Reading a minibinder interface on a Bacteroidales HMA domain-containing protein

The surface covered by this binder is a helix, a short stretch of strand and the loops nearby, rich in positively charged side chains and carrying an exposed phenylalanine. It belongs to an HMA domain-containing protein from Bacteroidales, and the sequence shown may be one domain of it. The minibinder has 80 residues and meets the target mainly through its third and fourth helices. All structures and binding effects here are computed, not measured.

Target sequence: MKKYLLMACMLATAGNMIAKAPADTLTVTTLPQMHCQKCENKIKSNIRFVKGTKKIETSVDDQRVTIIYDGKKAKYEDYVAAFRKIGYEIKKK

Starting binder: SKLPGFTEKDMKDLAKDLRKVAKKGDLDGLLKVVKKYVHEPEVIAAAKQLVELAKDDDVPAEQTAEDIINIVQNAFDESS

Modelled complex:
Amino acid sequence: MKKYLLMACMLATAGNMIAKAPADTLTVTTLPQMHCQKCENKIKSNIRFVKGTKKIETSVDDQRVTIIYDGKKAKYEDYVAAFRKIGYEIKKK
Amino acid sequence: SKLPGFTEKDMKDLAKDLRKVAKKGDLDGLLKVVKKYVHEPEVIAAAKQLVELAKDDDVPAEQTAEDIINIVQNAFDESS
Repeated sequence: MKKYLLMACMLATAGNMIAKAPADTLTVTTLPQMHCQKCENKIKSNIRFVKGTKKIETSVDDQRVTIIYDGKKAKYEDYVAAFRKIGYEIKKK
Repeated sequence: SKLPGFTEKDMKDLAKDLRKVAKKGDLDGLLKVVKKYVHEPEVIAAAKQLVELAKDDDVPAEQTAEDIINIVQNAFDESS
């Protein structure tokens, strides 16, 4: 009986679970603040490799980093850790 | 240096070629373009990882080209 339930789950997952889902969006500011394009490039080049990340946009003028990601693969805490590795603390906006 | 012999002209030419290939939707072609200009194994491995991530996450080739441009630009900036 549990084997039929698992099989039905796997078949339903394989057949119907690949419908499009909206990507999640995370918007943060950094400490210390980004002050130039080299800071933006460093952030984009390092944070991009968090599994599930789809796109990173940065703005020095707005002091904003916007991350488009798959919420099934990545969580806020993954980004906190990734930013810390390159010398930044982050705060949600 | 991270990119010996790599010049600002090479950076511009690389970006142009990547964008051209990306308009065709050719993800594997992006890696071929990188290997034409860049010989550092670490940079090539990063570009390969970006292509694989794009396949896994359905990221368009045009966005993947911009991601690769950013990786190479960062490596070039660090050598200056």

At the start, binder Gln49, Leu50 and Ile71 gather around target Phe49. Binder Asp57 and Asp67 form salt bridges with target Lys73 and Arg48, respectively. Each variant is made from the running best and compared with it, beginning with this design.

What does N70R, in binder helix 4, do?

Prediction: Computed binding goes down sharply, and the swap is dropped. Binder Asn70 rests against target Lys44, whereas the arginine variant cannot be placed reliably. A longer, positive side chain beside that lysine may bring both crowding and repulsion.

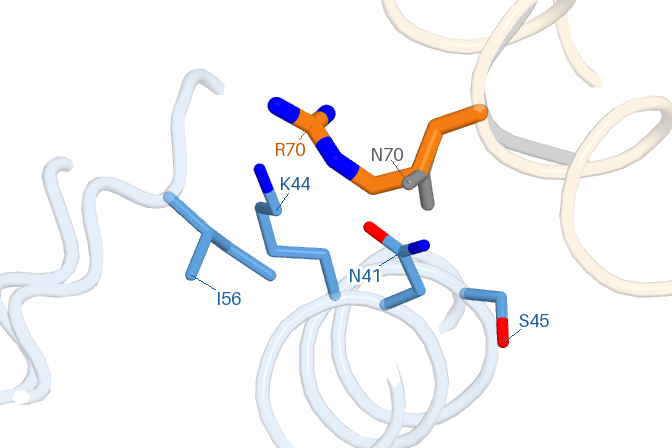
N70R is laid onto the earlier pose near target Asn41, Lys44 and Ser45, with the old side chain gray, the new one orange and target residues blue. Each close-up shows one of several predicted models, with close polar atoms joined by dashes; a bond that most other predictions lack is treated as absent in the text.

How does N74V, further along helix 4, fare?

Prediction: Predicted affinity is higher, and this variant becomes the running best. Binder Asn74 lies against target Ser45, while valine settles against target Asn41, a helical turn away. A compact nonpolar group may fit this surface better, and it is cheaper to strip of water than an amide.

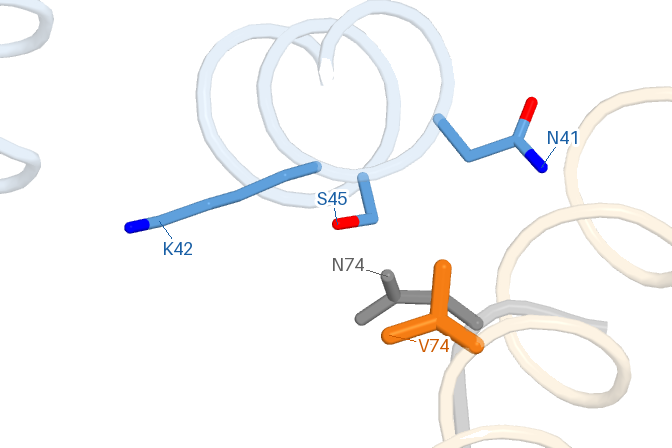
N74V is shown with target Asn41, Lys42 and Ser45.

What follows when L53Y and D57Y put two tyrosines into helix 3?

Prediction: The variant is far less likely to bind, by the model, and neither swap is kept. In the running best, binder Leu53 touches target Phe49, and binder Asp57 meets target Gly52 and pairs with target Lys73. The tyrosines leave no dependable pose. Added bulk or the lost negative charge could be responsible, but the two swaps cannot be separated.

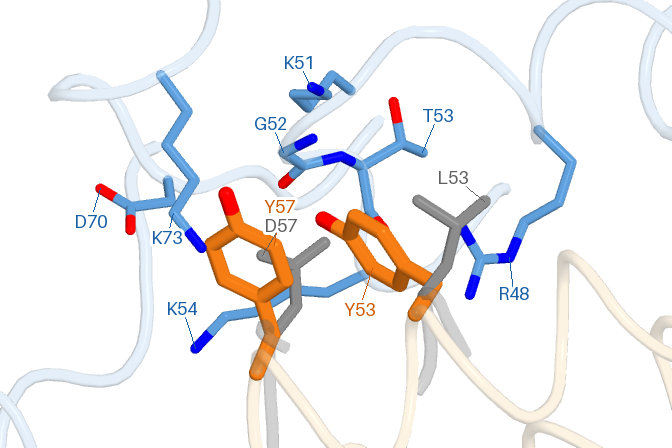
L53Y and D57Y are overlaid on the earlier pose near target Lys51, Gly52 and Lys73.

What is the effect of V59D, in the binder loop between helices 3 and 4?

Prediction: The swap is predicted to be strongly deleterious, so Val59 stays. This valine leans on target Lys54, and with aspartate the model finds no convincing arrangement. An acid might seem a natural partner for lysine, but lysine also has a long hydrocarbon stem, which may be what the valine uses.

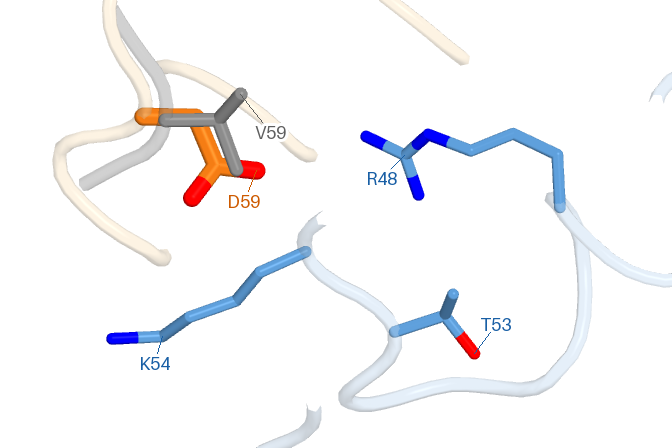
V59D is placed on the earlier pose beside target Arg48, Thr53 and Lys54.

How does the binder respond to A46K, in helix 3?

Prediction: It is predicted to bind more tightly, and Lys46 joins Val74 in the running best. Binder Ala46 only grazes target Phe49, while lysine reaches far enough to lie against it. The gain plausibly comes from lysine's methylene groups covering the ring, even though the swap adds positive charge near a basic surface.

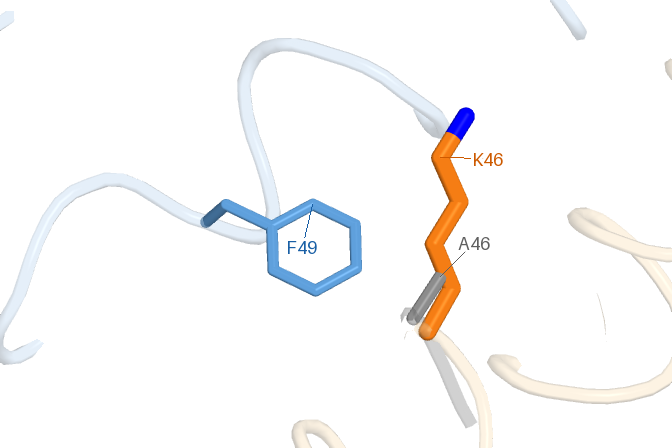
A46K is shown beside target Phe49.

What happens with N70Y, which puts an aromatic ring in helix 4?

Prediction: Predicted affinity is much lower, and Asn70 is retained. In the running best, this asparagine touches target Asn41 and Lys44 and hydrogen-bonds to the Asn41 backbone. The tyrosine variant has no trustworthy placement. Together with the arginine result, this suggests a site suited to a small polar side chain.

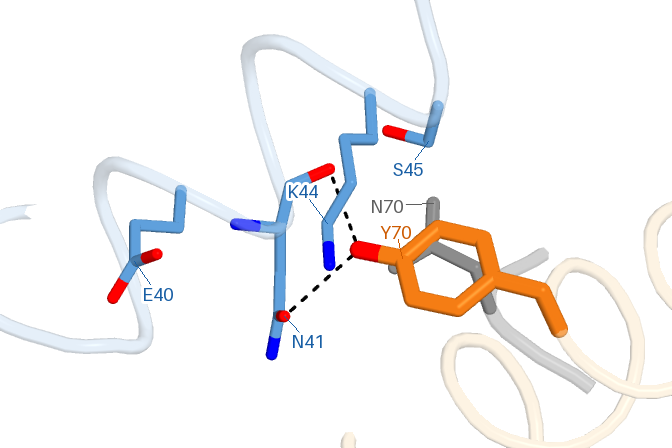
N70Y appears with target Glu40, Asn41, Lys44 and Ser45.

What comes of pairing V59Q in the loop with I71T in helix 4?

Prediction: Computed binding falls steeply, and both swaps are discarded. Binder Val59 sits against target Lys54, and binder Ile71 against target Ser45 and Phe49, but their replacements only skim those residues. Binder Leu50 also loses target Arg48, and binder Gln63 loses target Lys55. Making two nonpolar positions polar seems to loosen the wider interface, though the share of each is unknown.

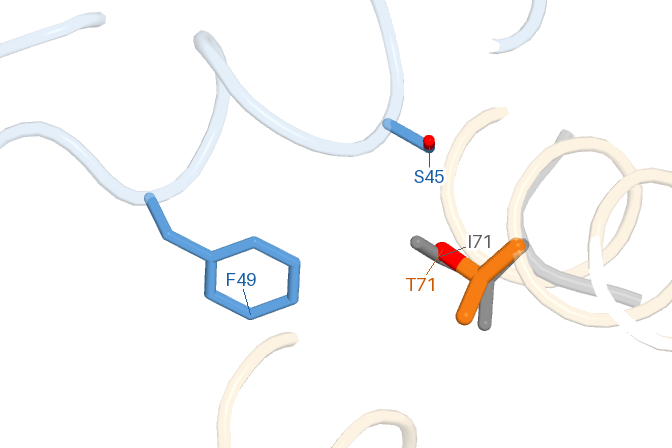
I71T, one of the two swaps, is shown with target Ser45 and Phe49.

Does Q49Y, in helix 3, change anything?

Prediction: The variant is expected to bind far more weakly, so Gln49 stays. Both glutamine and tyrosine lie against target Phe49, and the contacts do not explain the loss. Offering one aromatic ring to another is no guarantee of a better fit.

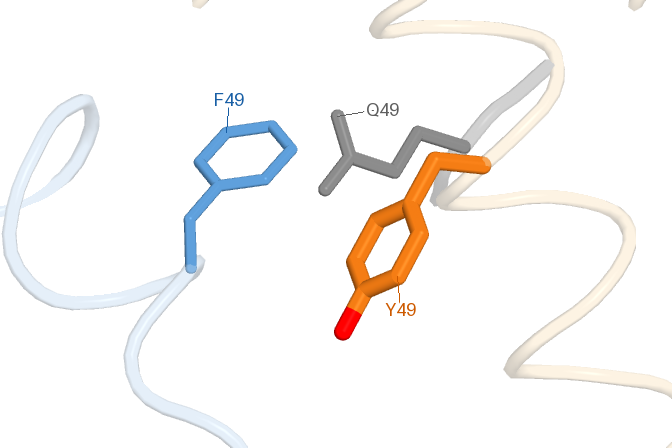
Q49Y is drawn next to target Phe49.

Where does V74T, in helix 4, leave the design?

Prediction: Its predicted affinity is far lower, and Val74 remains. Valine rests on target Asn41, whereas threonine only brushes target Asn41 and Ser45. A contact gained between binder Leu53 and target Phe49 does not compensate. Threonine has nearly the shape of valine, with a hydroxyl replacing one methyl, so nonpolar character appears to matter here.

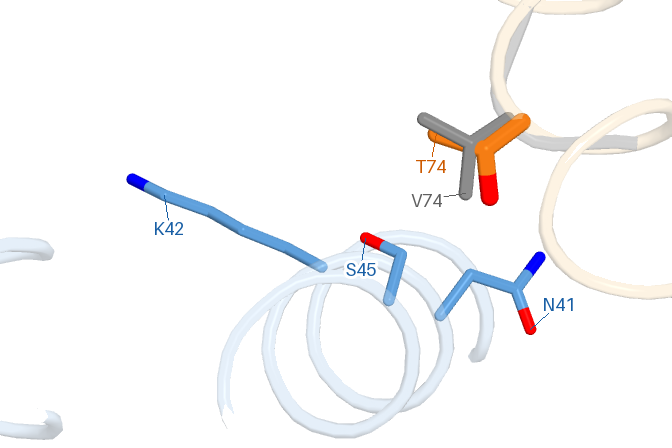
V74T is shown facing target Asn41, Lys42 and Ser45.

What do Q49K in helix 3 and V59I in the loop do together?

Prediction: The pair is predicted to be about neutral, and the running best is unchanged. Binder Lys49 keeps glutamine's contact with target Phe49. Binder Ile59 lightly touches target Arg48 and Lys54, where valine sits more fully against Lys54. Both swaps may be tolerated because one keeps a long, flexible chain and the other a branched, nonpolar one, although opposing effects could also cancel.

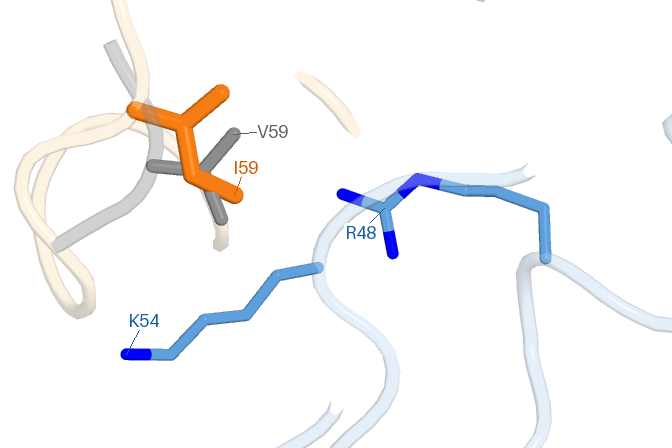
V59I, one of the two swaps, appears with target Arg48 and Lys54.

And V74L, which adds a carbon at this helix 4 position?

Prediction: Computed binding drops a long way, and valine is kept. Leucine gives up valine's contact with target Asn41 and scarcely reaches target Ser45. Binder Asn70 also loses its contact and backbone hydrogen bond with target Asn41, although binder Leu53 gains target Phe49. With asparagine, threonine and leucine all ranking below valine, position 74 seems to need a side chain both small and nonpolar.

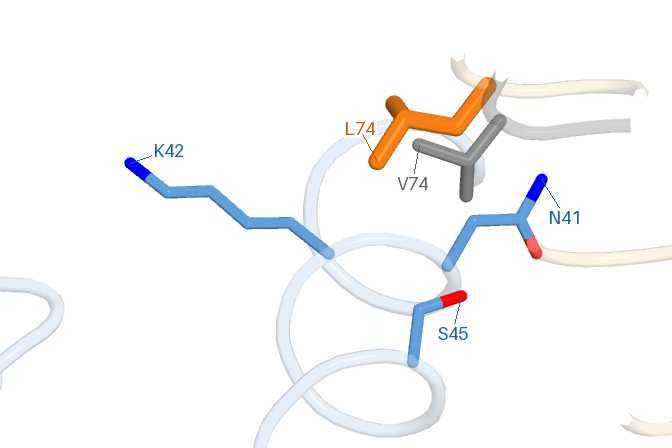
V74L is drawn with target Asn41, Lys42 and Ser45.

How does the combination of L50V in helix 3 and Q73L in helix 4 fare?

Prediction: The variant is more likely to bind, by the model, and both swaps enter the running best. Binder Val50 touches target Arg48 and Phe49 just as leucine does, and binder position 73 only grazes target Asn41 with either side chain. The contacts change elsewhere. Binder Leu53 gains target Phe49 and Lys51, binder Asp57 gains a hydrogen bond to the backbone of target Gly52, and binder Ile71 loses target Ser45. Helix 3 may be settling closer to the target loop, but this variant alone cannot credit either swap.

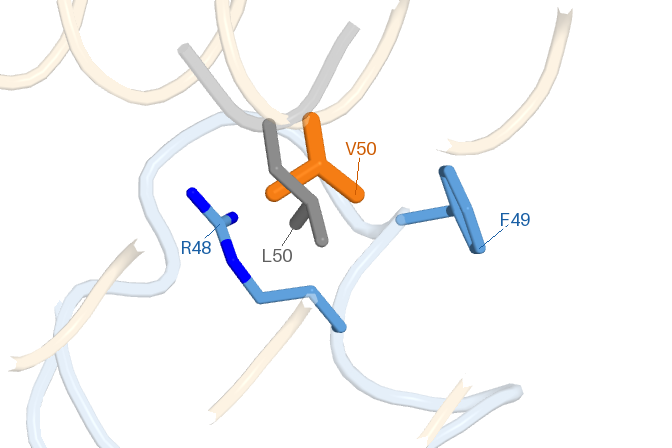
L50V, one of the two swaps, is shown with target Arg48 and Phe49.

What results from L53A in helix 3 together with Q63R in helix 4?

Prediction: The pair is predicted to be highly deleterious and is set aside. Binder Leu53 lies against target Phe49 and Lys51, and binder Gln63 against target Lys55. After the swaps, the binder's placement is uncertain. Alanine removes most of a nonpolar side chain and arginine brings positive charge toward a lysine, so either could contribute.

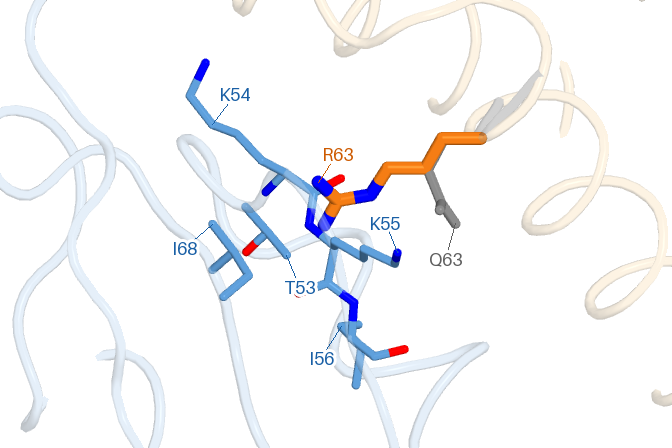
Q63R, one of the two swaps, is laid onto the earlier pose near target Lys54, Lys55 and Ile56.

What if L73Q returns glutamine to helix 4 while Val50 stays?

Prediction: Predicted affinity is much lower, so binder Leu73 is retained. Leucine makes only glancing contact with target Asn41, yet the glutamine variant has no reliable pose. This single swap shows that Leu73 matters to the prediction when Val50 is present. The contacts do not say why, though an effect on the binder's own helix packing is possible.

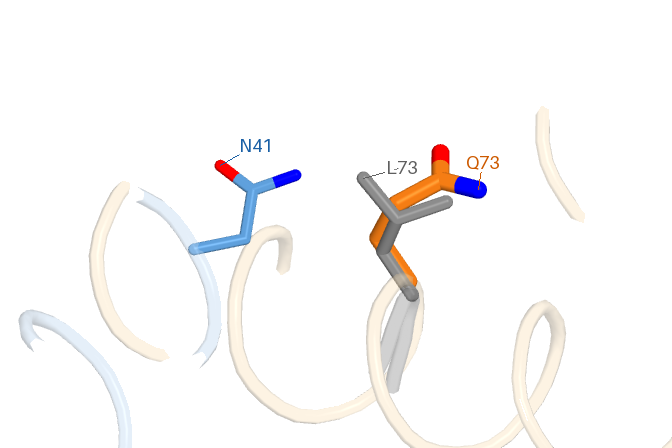
L73Q is shown near target Asn41.

How does Q63D, an acid in helix 4, affect the design?

Prediction: It is modelled to bind far more weakly, and Gln63 stays. Glutamine lies along target Lys55, whereas aspartate touches target His35, outside the usual site. That suggests a binder that has shifted position. As at binder position 59, a nearby target lysine is not enough to make aspartate suitable.

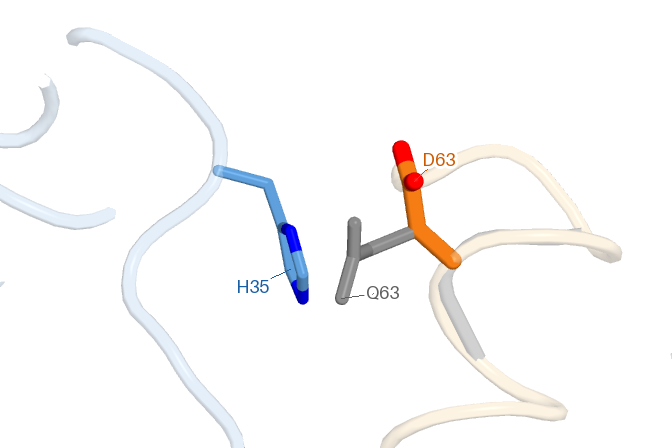
Q63D is shown beside target His35, with the old binder laid onto the new pose.

What does Q49N, which shortens a helix 3 side chain by one carbon, do?

Prediction: Computed binding goes down greatly, and the swap is not kept. Binder Gln49 reaches target Phe49, while the asparagine variant cannot be positioned with confidence. Since tyrosine also does poorly and lysine is tolerated within a pair, this position may need a long, slender, flexible side chain.

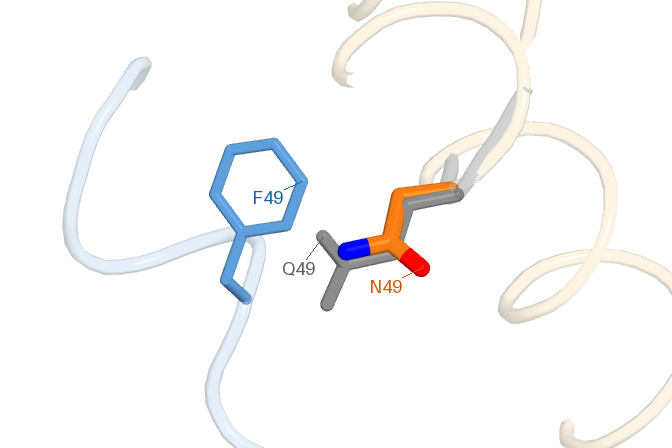
Q49N is overlaid on the earlier pose next to target Phe49.

What happens when helix 3 takes both L53F and D57N?

Prediction: The model rates this variant far less likely to bind, and the running best stands. Binder Leu53 fits against target Phe49 and Lys51. Binder Asp57 hydrogen-bonds to the backbone of target Gly52, makes a backbone hydrogen bond with target Lys54 and forms a salt bridge with target Lys73. The variant yields no credible pose. As with the two tyrosines, an aromatic ring at 53 arrives together with a lost charge at 57, so the cause remains unresolved.

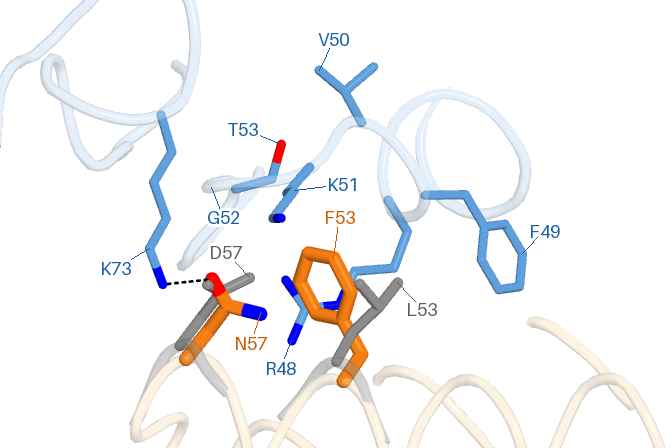
L53F and D57N appear with target Phe49, Lys51, Gly52 and Lys73.

The best design overall carries A46K, L50V, Q73L and N74V. Its predicted binding is far better than that of the start, and its interface is modelled with confidence.

Final binder: SKLPGFTEKDMKDLAKDLRKVAKKGDLDGLLKVVKKYVHEPEVIAKAKQVVELAKDDDVPAEQTAEDIINIVLVAFDESS

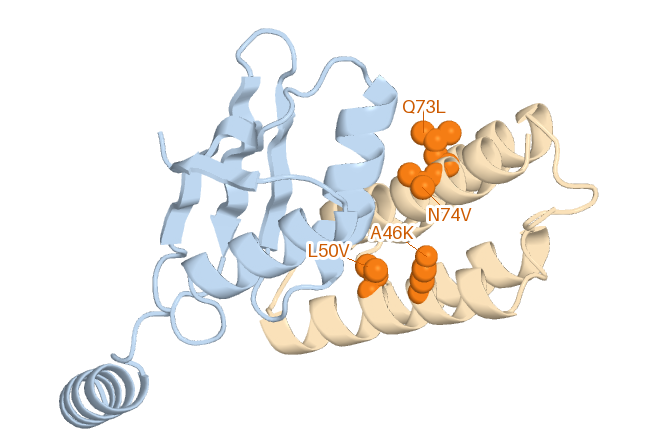
The whole final complex has the target in pale blue and the binder in pale orange, with the side chains from A46K, L50V, Q73L and N74V as orange spheres.

The predictions favor a binder that surrounds target Phe49 with aliphatic surface, supplied here by binder Lys46, Gln49, Val50, Leu53 and Ile71. Positions 46 and 49 appear to suit long, flexible chains, and the other three hold branched, nonpolar ones. Around this center, binder Asp57 pairs with target Lys73 and binder Asp67 with target Arg48, although Asp57 is changed only in pairs and Asp67 is never varied.

Beside target Asn41, the predictions favor a small hydrogen-bonding amide at binder position 70 and a compact valine at 74, with leucine at 73 despite its slight contact. Along target Lys54 and Lys55, they favor a branched, nonpolar residue at binder position 59 and glutamine at 63.

They argue against aspartate at binder positions 59 and 63, bulky residues at 70, a polar or larger residue at 74, and tyrosine or asparagine at 49. Paired swaps that make 59 and 71 polar, or make 53 aromatic while neutralizing 57, also do poorly. Basic as this surface is, the modelled interface seems to depend on side chains of suitable length and shape as well as on charge.